# Designing a minibinder against LivG, one mutant at a time

A lone tryptophan is the landmark of this site, sitting in a helix among leucines and valines, with charged side chains and loops nearby. The target is the probable branched-chain amino acid transport ATP-binding protein LivG, and the binder is an 80-residue helical miniprotein. Nothing here has been tested at the bench: the structures and all effects on binding are computed.

Target sequence: MSEPAAGETAEASPAATEATTSTTGNDPILAVESLQKRFGGITAVDGATFTIDRGSITGLIGPNGAGKSTTFNCITGVHTPDSGRVVFDGTDITGRSTDWIATRGLVRTFQIARELPAMTVLENMLLAPTDQRGESLWQSVLPGARDAVVEQEKQLRERAWEILEFFEIDHLAEEKAGTLSGGQRKLLELARALLTDPDLLLLDEPMAGVNPSLERKLLDRIHTLQDDGYSFLLVEHDMDLIMEHCERVIVLHHGAVLDAGDPAAVKQTRT

Starting binder: DDDDELFERMVELLQKLKGSGREYLYFLMLRALRYYYYAYYDDDFDDADDDDDDEDFEEIREFAEQIIEILEELLEEEEQ

Structure prediction before any mutation:
Amino acid sequence: MSEPAAGETAEASPAATEATTSTTGNDPILAVESLQKRFGGITAVDGATFTIDRGSITGLIGPNGAGKSTTFNCITGVHTPDSGRVVFDGTDITGRSTDWIATRGLVRTFQIARELPAMTVLENMLLAPTDQRGESLWQSVLPGARDAVVEQEKQLRERAWEILEFFEIDHLAEEKAGTLSGGQRKLLELARALLTDPDLLLLDEPMAGVNPSLERKLLDRIHTLQDDGYSFLLVEHDMDLIMEHCERVIVLHHGAVLDAGDPAAVKQTRT
Amino acid sequence: DDDDELFERMVELLQKLKGSGREYLYFLMLRALRYYYYAYYDDDFDDADDDDDDEDFEEIREFAEQIIEILEELLEEEEQ
């Protein structure tokens, strides 16, 4: 079922069909195809179909109950969809575990603001999921592994420091994480996600409860990351934010895609 | 409760190793804490509504405990 027969299961089928049509102008980093999810007879996601372009910032909007969170959960492996397919960077990730998906470079920022308060900000960065997350801890104690462990962790620390500098919270690096404000915790949350070196970041209402100055800073950093090749999917309810910062928007309604495309065109549809 | 106590032991040991000149042991403890922390909060290993233990989580926990015990013994011997 997960193994391709001759010429790769997902790649053979999409290559034969999508290479003719979508590869001419597209190579999406994420494709969600007829996604379906029910909870006790209530359909939360009902045939949702959309793509995310590489290097883009895409918005996902809709009223409460439109299926936004369930869609994120199905993409990230928190929920297994009842049917449909999720393809990330050419690989079918449908129904795979959250850990497996994250090691492939699809990372959602944590909703749990639970740092270890007695450890510093820099130490909490080093607790973030890393490329060693998919490795057994056993590999760290193997004969001859000592130098590699030290080198890998030093490199991780350097990256962590650079990310803290990028978000302008490096002055907090040696402070206990328990002293951070709510807004500073949001910056740390994104910083920890970046340490995993993702290709696609899923952000769930990243501006909620953030003052305008911090909101501007966060959006500026997201655009800088976009210029560096990162891709983003943002769940937001603020159409002005979507209009100003996203290249595309996807509108969910009753679990399905009602509209998708240029934010200006979609704004006309809403009104 | 038992998970909170294990976290406290890991943090204490990490603090003792910090700046001690034992880089490998410090980073090994940090990796053990990272794997344990991630497994504890990872939905794949621990379904919030499911009391059945995940075999993968228990392996990570046992390995982390073994590393902690070895490091604690090493530090006690050096304090003599």
């Amino acid at each position: 079922m997960s193994e391709p027969a001759a010429g790769e299961t997902a790649e053979a089928s999409p290559a034969a069909t999508e290479a003719t049509t979508s590869t001419t102008g597209n190579d999406p980093i994420l494709a969600v195809e007829s996604l379906q999810k029910r909870f006790g007879g209530i359909t939360a996601v009902d045939g949702a179909t959309f793509t995310i372009d590489r290097g883009s910032i895409t918005g996902l909007i809709g009223p409460n109950g439109a299926g936004k969170s369930t869609t994120f959960n199905c993409i990230t492996g928190v929920h297994t969809p009842d049917s449909g397919r999720v393809v990330f960077d050419g690989t079918d990730i449908t129904g795979r575990s959250t850990d497996w998906i994250a090691t492939r470079g699809l990372v959602r920022t944590f909703q749990i603001a639970r740092e270890l308060p007695a450890m510093t900000v820099l130490e909490n960065m080093l607790l973030a999921p890393t490329d060693q997350r998919g490795e057994s801890l056993w590999q760290s104690v193997l004969p001859g592994a000592r130098d590699a462990v030290v080198e890998q962790e030093k490199q991780l620390r350097e990256r962590a420091w650079e990310i803290l500098e990028f978000f302008e919270i490096d002055h907090l690096a040696e402070e206990k994480a328990g002293t951070l404000s709510g807004g500073q915790r949001k910056l740390l949350e994104l910083a920890r996600a970046l340490l995993t070196d993702p290709d696609l970041l899923l952000l769930d209402e990243p501006m909620a409860g953030v003052n305008p100055s911090l909101e501007r800073k966060l959006l500026d950093r997201i655009h800088t990351l976009q210029d560096d090749g990162y891709s983003f999917l943002l769940v937001e309810h603020d159409m002005d934010l979507i209009m100003e910062h996203c290249e595309r928007v996807i509108v969910l309604h009753h679990g399905a895609v009602l509209d998708a495309g240029d934010p200006a065109a979609v704004k006309q549809t809403r009104t | 409760d038992d998970d909170d106590e294990l976290f406290e032991r890991m943090v204490e040991l990490l603090q003792k190793l910090k700046g001690s000149g034992r880089e490998y042991l410090y980073f090994l403890m940090l990796r053990a804490l990272r794997y344990y922390y991630y497994a504890y909060y990872d939905d794949d290993f621990d379904d919030a509504d499911d009391d059945d233990d995940d075999e993968d989580f228990e392996e990570i926990r046992e390995f982390a405990e073994q590393i902690i015990e070895i490091l604690e013994e090493l530090l006690e011997e050096e304090e003599q």

That tryptophan is target W138, and it meets binder helix 3. Helix 2 runs along most of the site, while helix 1 touches target M119. All mutations are in the binder, and each mutant is compared with the working design, meaning the best one so far.

## 1. Y24R + Y38F

Y24R + Y38F is strongly disfavored by the calculation. In the starting design, Y24 hydrogen-bonds to the backbone of target S140 and lies against target R146, V149 and V150. Further along helix 2, Y38 rests on target P129 and R133 and hydrogen-bonds to the latter. The mutant has no reliable modelled pose, so its contacts can't be read. Both tyrosine hydroxyls go at once, and neither mutation can be singled out. The starting design stays.

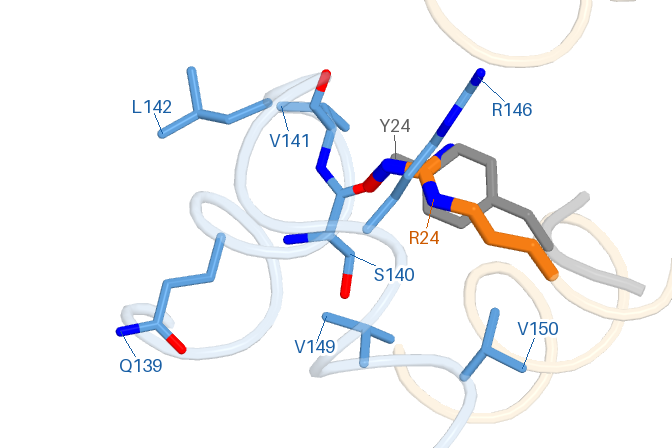
Y24R near target S140, R146, V149 and V150, with the old side chain in gray, the new one in orange and target residues in blue. Throughout, dashed lines are the polar contacts of just the one model drawn; the discussion ignores those that don't recur across predictions.

## 2. Y37H

With Y37H, predicted binding is stronger. The tyrosine, in helix 2, touches target L127 and hydrogen-bonds to target R192 and the backbone of target R114. Histidine keeps only the backbone bond and settles against target A113 and L116. Its neighbor L33 also reaches target L116, and R34 picks up target A128. A smaller polar ring probably lets the helix sit more snugly against this loop. Y37H joins the working design.

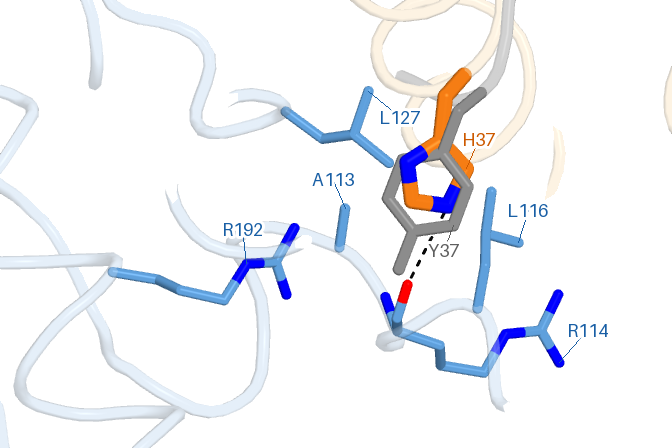
Y37H beside target A113, R114, L116, L127 and R192.

## 3. F27Y

F27Y leaves predicted binding about the same. Either ring, projecting from helix 2, lies across target V150, E153 and K154, and the added hydroxyl finds no steady partner. Elsewhere, Y35 loses touch with target D131 and D56 loses a salt bridge to target R133, at no apparent cost. F27 stays.

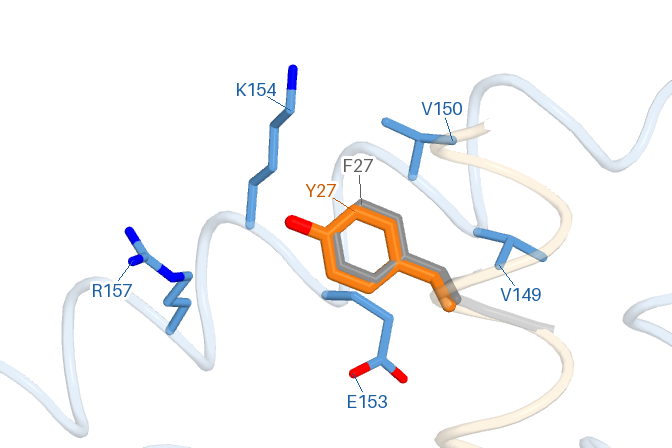
F27Y with target V149, V150, E153, K154 and R157.

## 4. F27Y + R34W

F27Y + R34W is expected to hurt badly, and no dependable pose emerges. F27Y alone is neutral on this same working design, which points to R34W. In the middle of helix 2, R34 hydrogen-bonds to the backbone of target L126, leans on target L127 and A128, and forms a salt bridge with target E153. A rigid, uncharged indole is unlikely to do all of that. Neither mutation is kept.

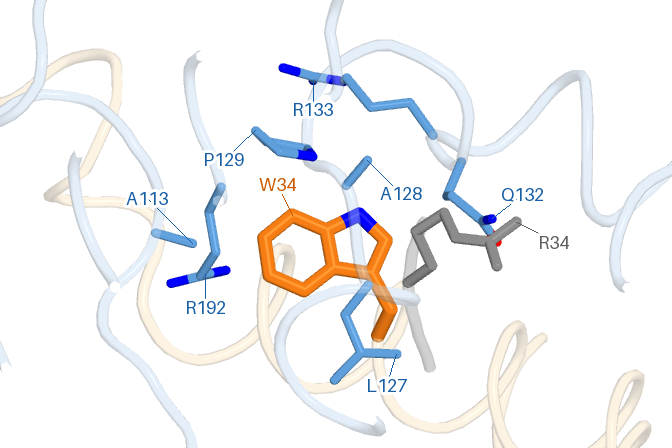
R34W among target A113, L127, A128, P129, Q132, R133 and R192.

## 5. R31I

Predicted binding is weaker with R31I. One turn from R34, R31 also pairs with target E153, while hydrogen-bonding to target S140 and Q152 and brushing target V149. Isoleucine retains only a nonpolar touch on target E153. New hydrogen bonds elsewhere, including E59 to target W138, don't compensate. This spot seems to need arginine's reach and charged tip, so R31 remains.

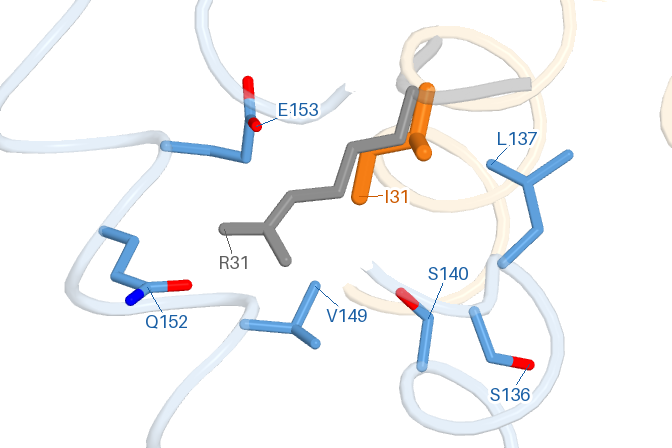
R31I with target S136, L137, S140, V149, Q152 and E153.

## 6. Y24M + D42E + F45Q + F63Y

For Y24M + D42E + F45Q + F63Y, predicted binding is far weaker. Methionine cannot make Y24's hydrogen bond to the target S140 backbone. D42E keeps a negative charge near target D99, F45Q removes a ring from target Q111, and F63Y adds a hydroxyl to the helix 3 residue facing target L137, W138 and V141. Any of these could matter, and without a trustworthy pose the cause stays open. The set is dropped.

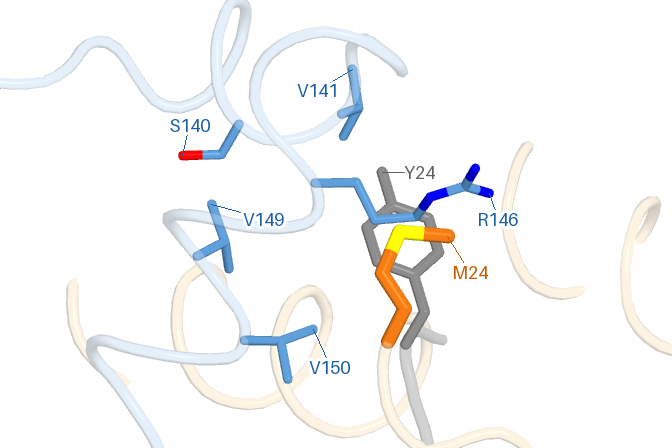
Y24M near target S140, V141, R146, V149 and V150.

## 7. Y38N

The calculation favors Y38N. In the working design, Y38 contacts target D99, P129 and Q132, hydrogen-bonding to the last. Asparagine stays on target P129 and bonds to the backbone of target L127 instead. Y35 and D47 gain hydrogen bonds to the target, while Y41, D42 and D56 each lose a contact. A short amide plausibly suits the exposed backbone here better than a large ring does. Y38N is carried forward.

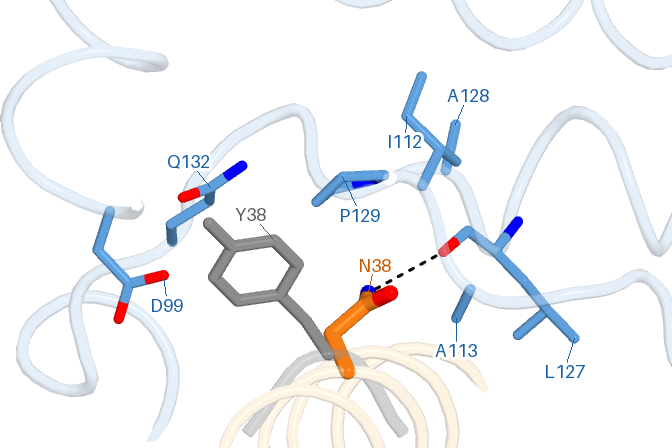
Y38N with target D99, L127, A128, P129 and Q132.

## 8. L25Y

L25Y makes no real difference to predicted binding. L25, early in helix 2, has no lasting contact with the target, whereas tyrosine reaches far enough to hydrogen-bond to target R146. A bond at the rim competes with water, which may be why it earns so little. The working design is unchanged.

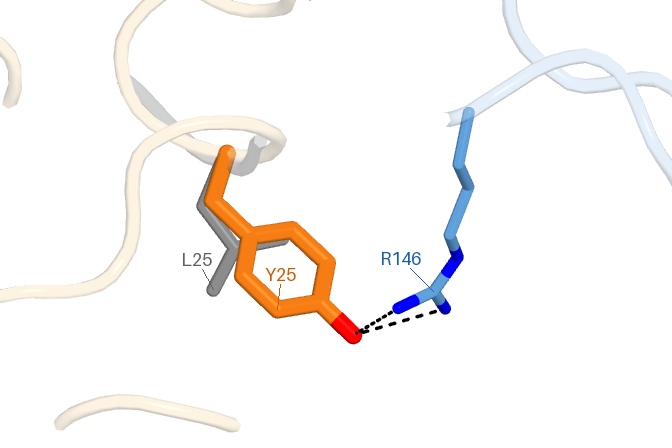
L25Y next to target R146.

## 9. K18R + Y41N

Together, K18R + Y41N are expected to help. In the loop after helix 1, K18 forms salt bridges with target E123 and E174. Arginine keeps the first and also rests on target T120. On helix 2, Y41 covers target Q111, I112 and A113 and bonds to the backbone of target F110. Asparagine bonds to the backbone of target Q111 instead, still touching target A113. L14 gains contact with target M119 and E123. Y41N resembles Y38N, but the credit can't be divided between these two new mutations. Both are kept.

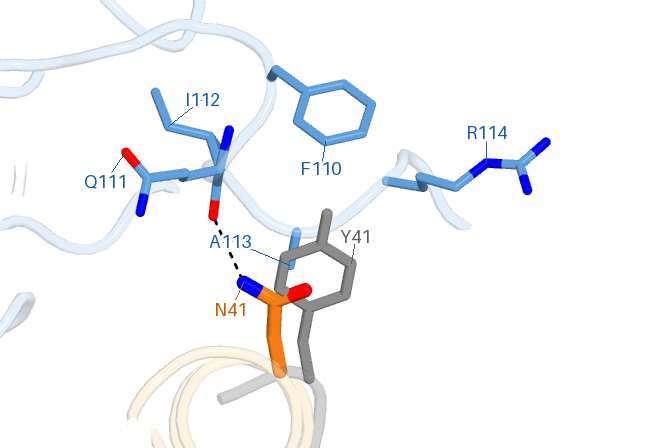
Y41N along target F110, Q111, I112, A113 and R114.

## 10. F27Y + F63A

F27Y + F63A comes out level with the working design in the calculation. Y27 reproduces the phenylalanine's contacts. Alanine at 63 keeps target W138 but gives up target L137 and V141, which I67, a turn along helix 3, now touches. That handover may explain why losing a whole ring costs so little. The pair is not adopted.

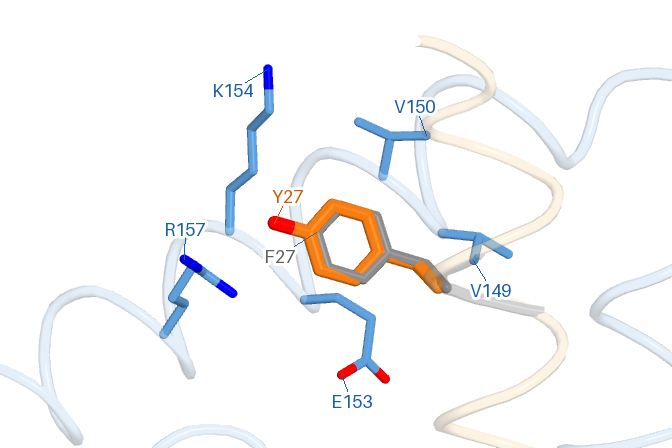
F27Y against target V149, V150, E153, K154 and R157.

## 11. L14V + L25Y + F45I + F63A

L14V + L25Y + F45I + F63A is favored by the calculation. V14, in helix 1, keeps target M119 but lets go of target E123. Y25 only grazes target R146. I45 holds target Q111 and loses target F110, and A63 holds target L137 and W138 and loses target V141. Meanwhile, A32 gains target L137, R34 gains target A128 and Q66 gains target W138. Three side chains shrink, perhaps letting the helices seat better, but no single mutation can claim the gain. All four enter the working design.

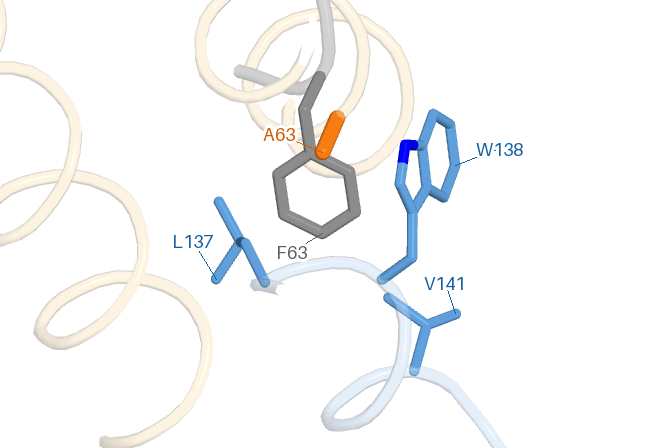
F63A facing target L137, W138 and V141.

## 12. Y24R

Y24R by itself is expected to hurt. Arginine forms a salt bridge with target D147, but abandons the tyrosine's bond to the target S140 backbone and its packing on target R146, V149 and V150. F27 also loses target V150, and R31 its bond to target Q152. The ring and hydroxyl appear to be worth more than the new charge pair. That fits mutants 1 and 6, although their larger drops involve other mutations and earlier designs. Y24 stays.

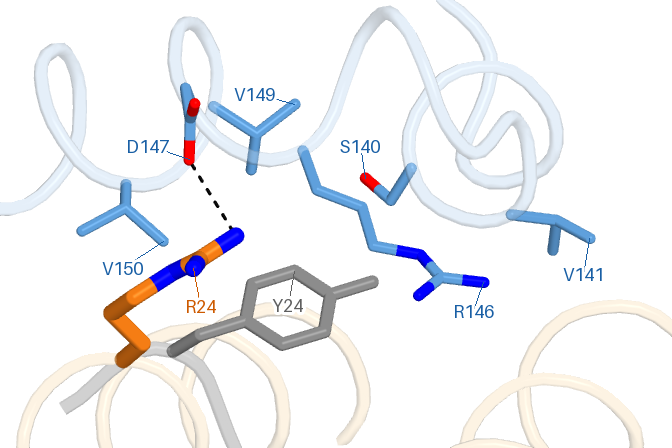
Y24R with target S140, V141, R146, D147, V149 and V150.

## 13. Q15M + E59R

Q15M + E59R weakens predicted binding. Q15, in helix 1, hydrogen-bonds to the backbone of target A118, while methionine makes no steady contact. E59, in helix 3, bonds to target S136 and lies on target W138, and arginine trades both for a salt bridge with target E135. N41 also loses its bond to the target Q111 backbone. Either mutation could be responsible, and both are discarded.

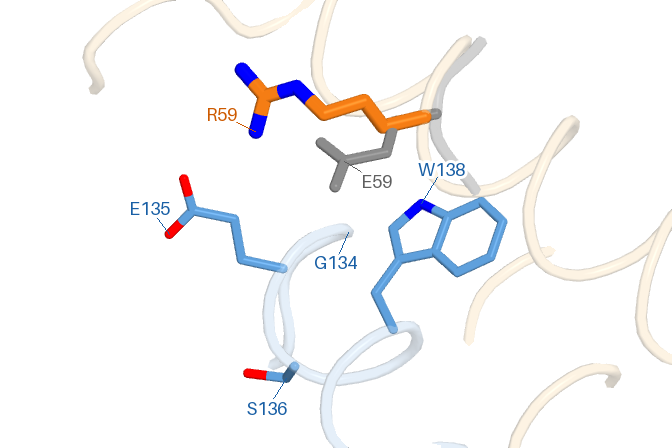
E59R near target G134, E135, S136 and W138.

## 14. F27Y

On the updated working design, F27Y is neutral in the calculation. Tyrosine again covers target V150, E153 and K154, just as phenylalanine does. The shared ring seems to do the work, and F27 is retained.

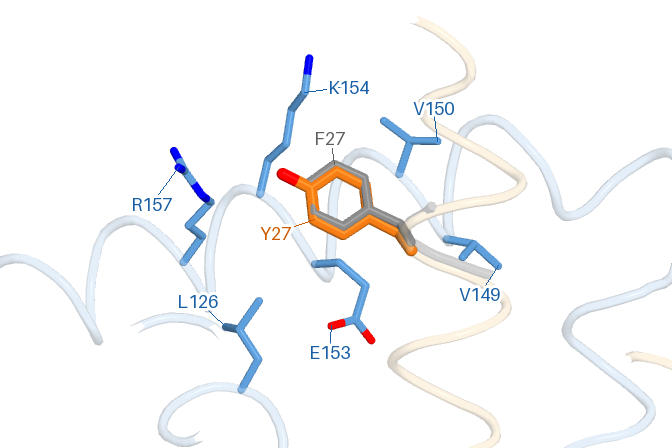
F27Y with target L126, V149, V150, E153, K154 and R157.

## 15. A48P

A48P is expected neither to help nor to hurt. The position lies in the acidic loop after helix 2, where neither alanine nor proline stays in contact with the target. Proline restricts the backbone, but that brings no visible benefit here. A48 stays.

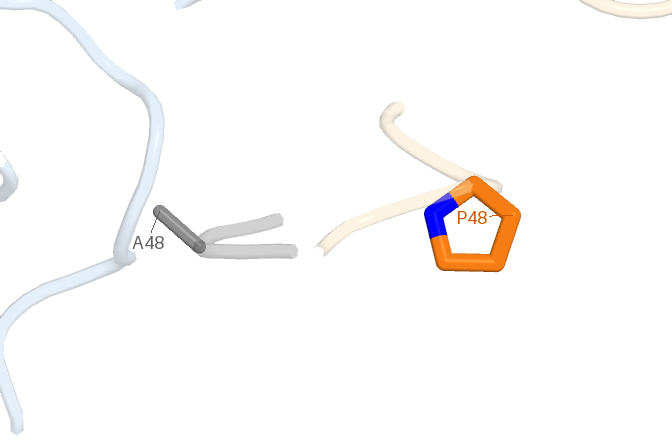
A48P, with the old binder laid onto the new pose and no target residue close enough to draw.

## 16. F27Y + D42N

Predicted binding is essentially unchanged by F27Y + D42N. Y27 makes its usual contacts. D42 sits close to the like charge of target D99, and asparagine removes that pairing while only skimming target T98 and D99. Since F27Y alone is neutral on this design, the repulsion is probably minor. Neither mutation is adopted.

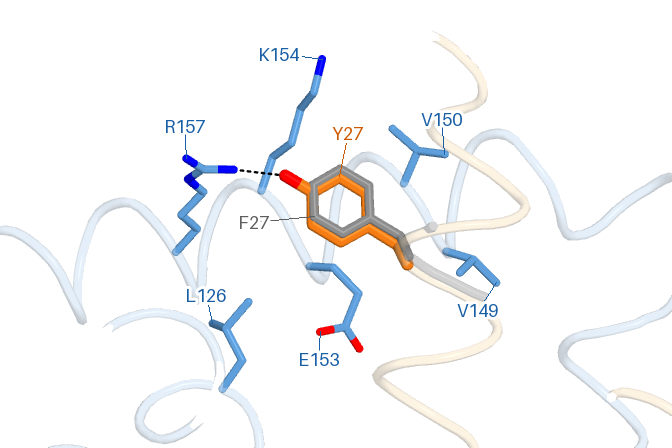
F27Y beside target L126, V149, V150, E153, K154 and R157.

## What this target wants

The best design overall is mutant 11, which carries L14V, K18R, L25Y, Y37H, Y38N, Y41N, F45I and F63A. The calculation favors it over the start by a wide margin and models its interface with confidence.

Final binder: DDDDELFERMVELVQKLRGSGREYYYFLMLRALRYYHNAYNDDDIDDADDDDDDEDFEEIREAAEQIIEILEELLEEEEQ

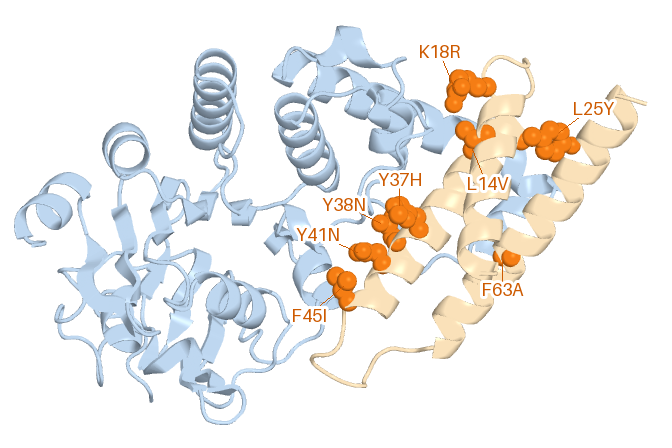
The whole final complex, with the target in pale blue, the binder in pale orange and side chains that differ from the start as orange spheres.

The predictions favor an interface carried by helix 2. They prefer tyrosine at 24, reaching the backbone of target S140, and arginines at 31 and 34, both paired with target E153. Position 27 takes phenylalanine or tyrosine equally well over target V150.

Where helix 2 meets the target's loops, the predictions favor smaller polar side chains that bond to backbone: histidine at 37, asparagine at 38 and, on joint evidence with R18, asparagine at 41.

On the flanks, the modelled design places V11, V14 and L33 on target M119 and pairs R18 with target E123. Alanine suffices at 63, with I67 covering target L137 and V141. Q15 and E59 are best kept, though they were only tested together.

The predictions argue against hydrophobic replacements for the two central arginines, and against trading established packing and hydrogen bonds for a salt bridge at the rim. Tyrosine at 25, asparagine at 42 and proline at 48 offer little predicted gain on their own.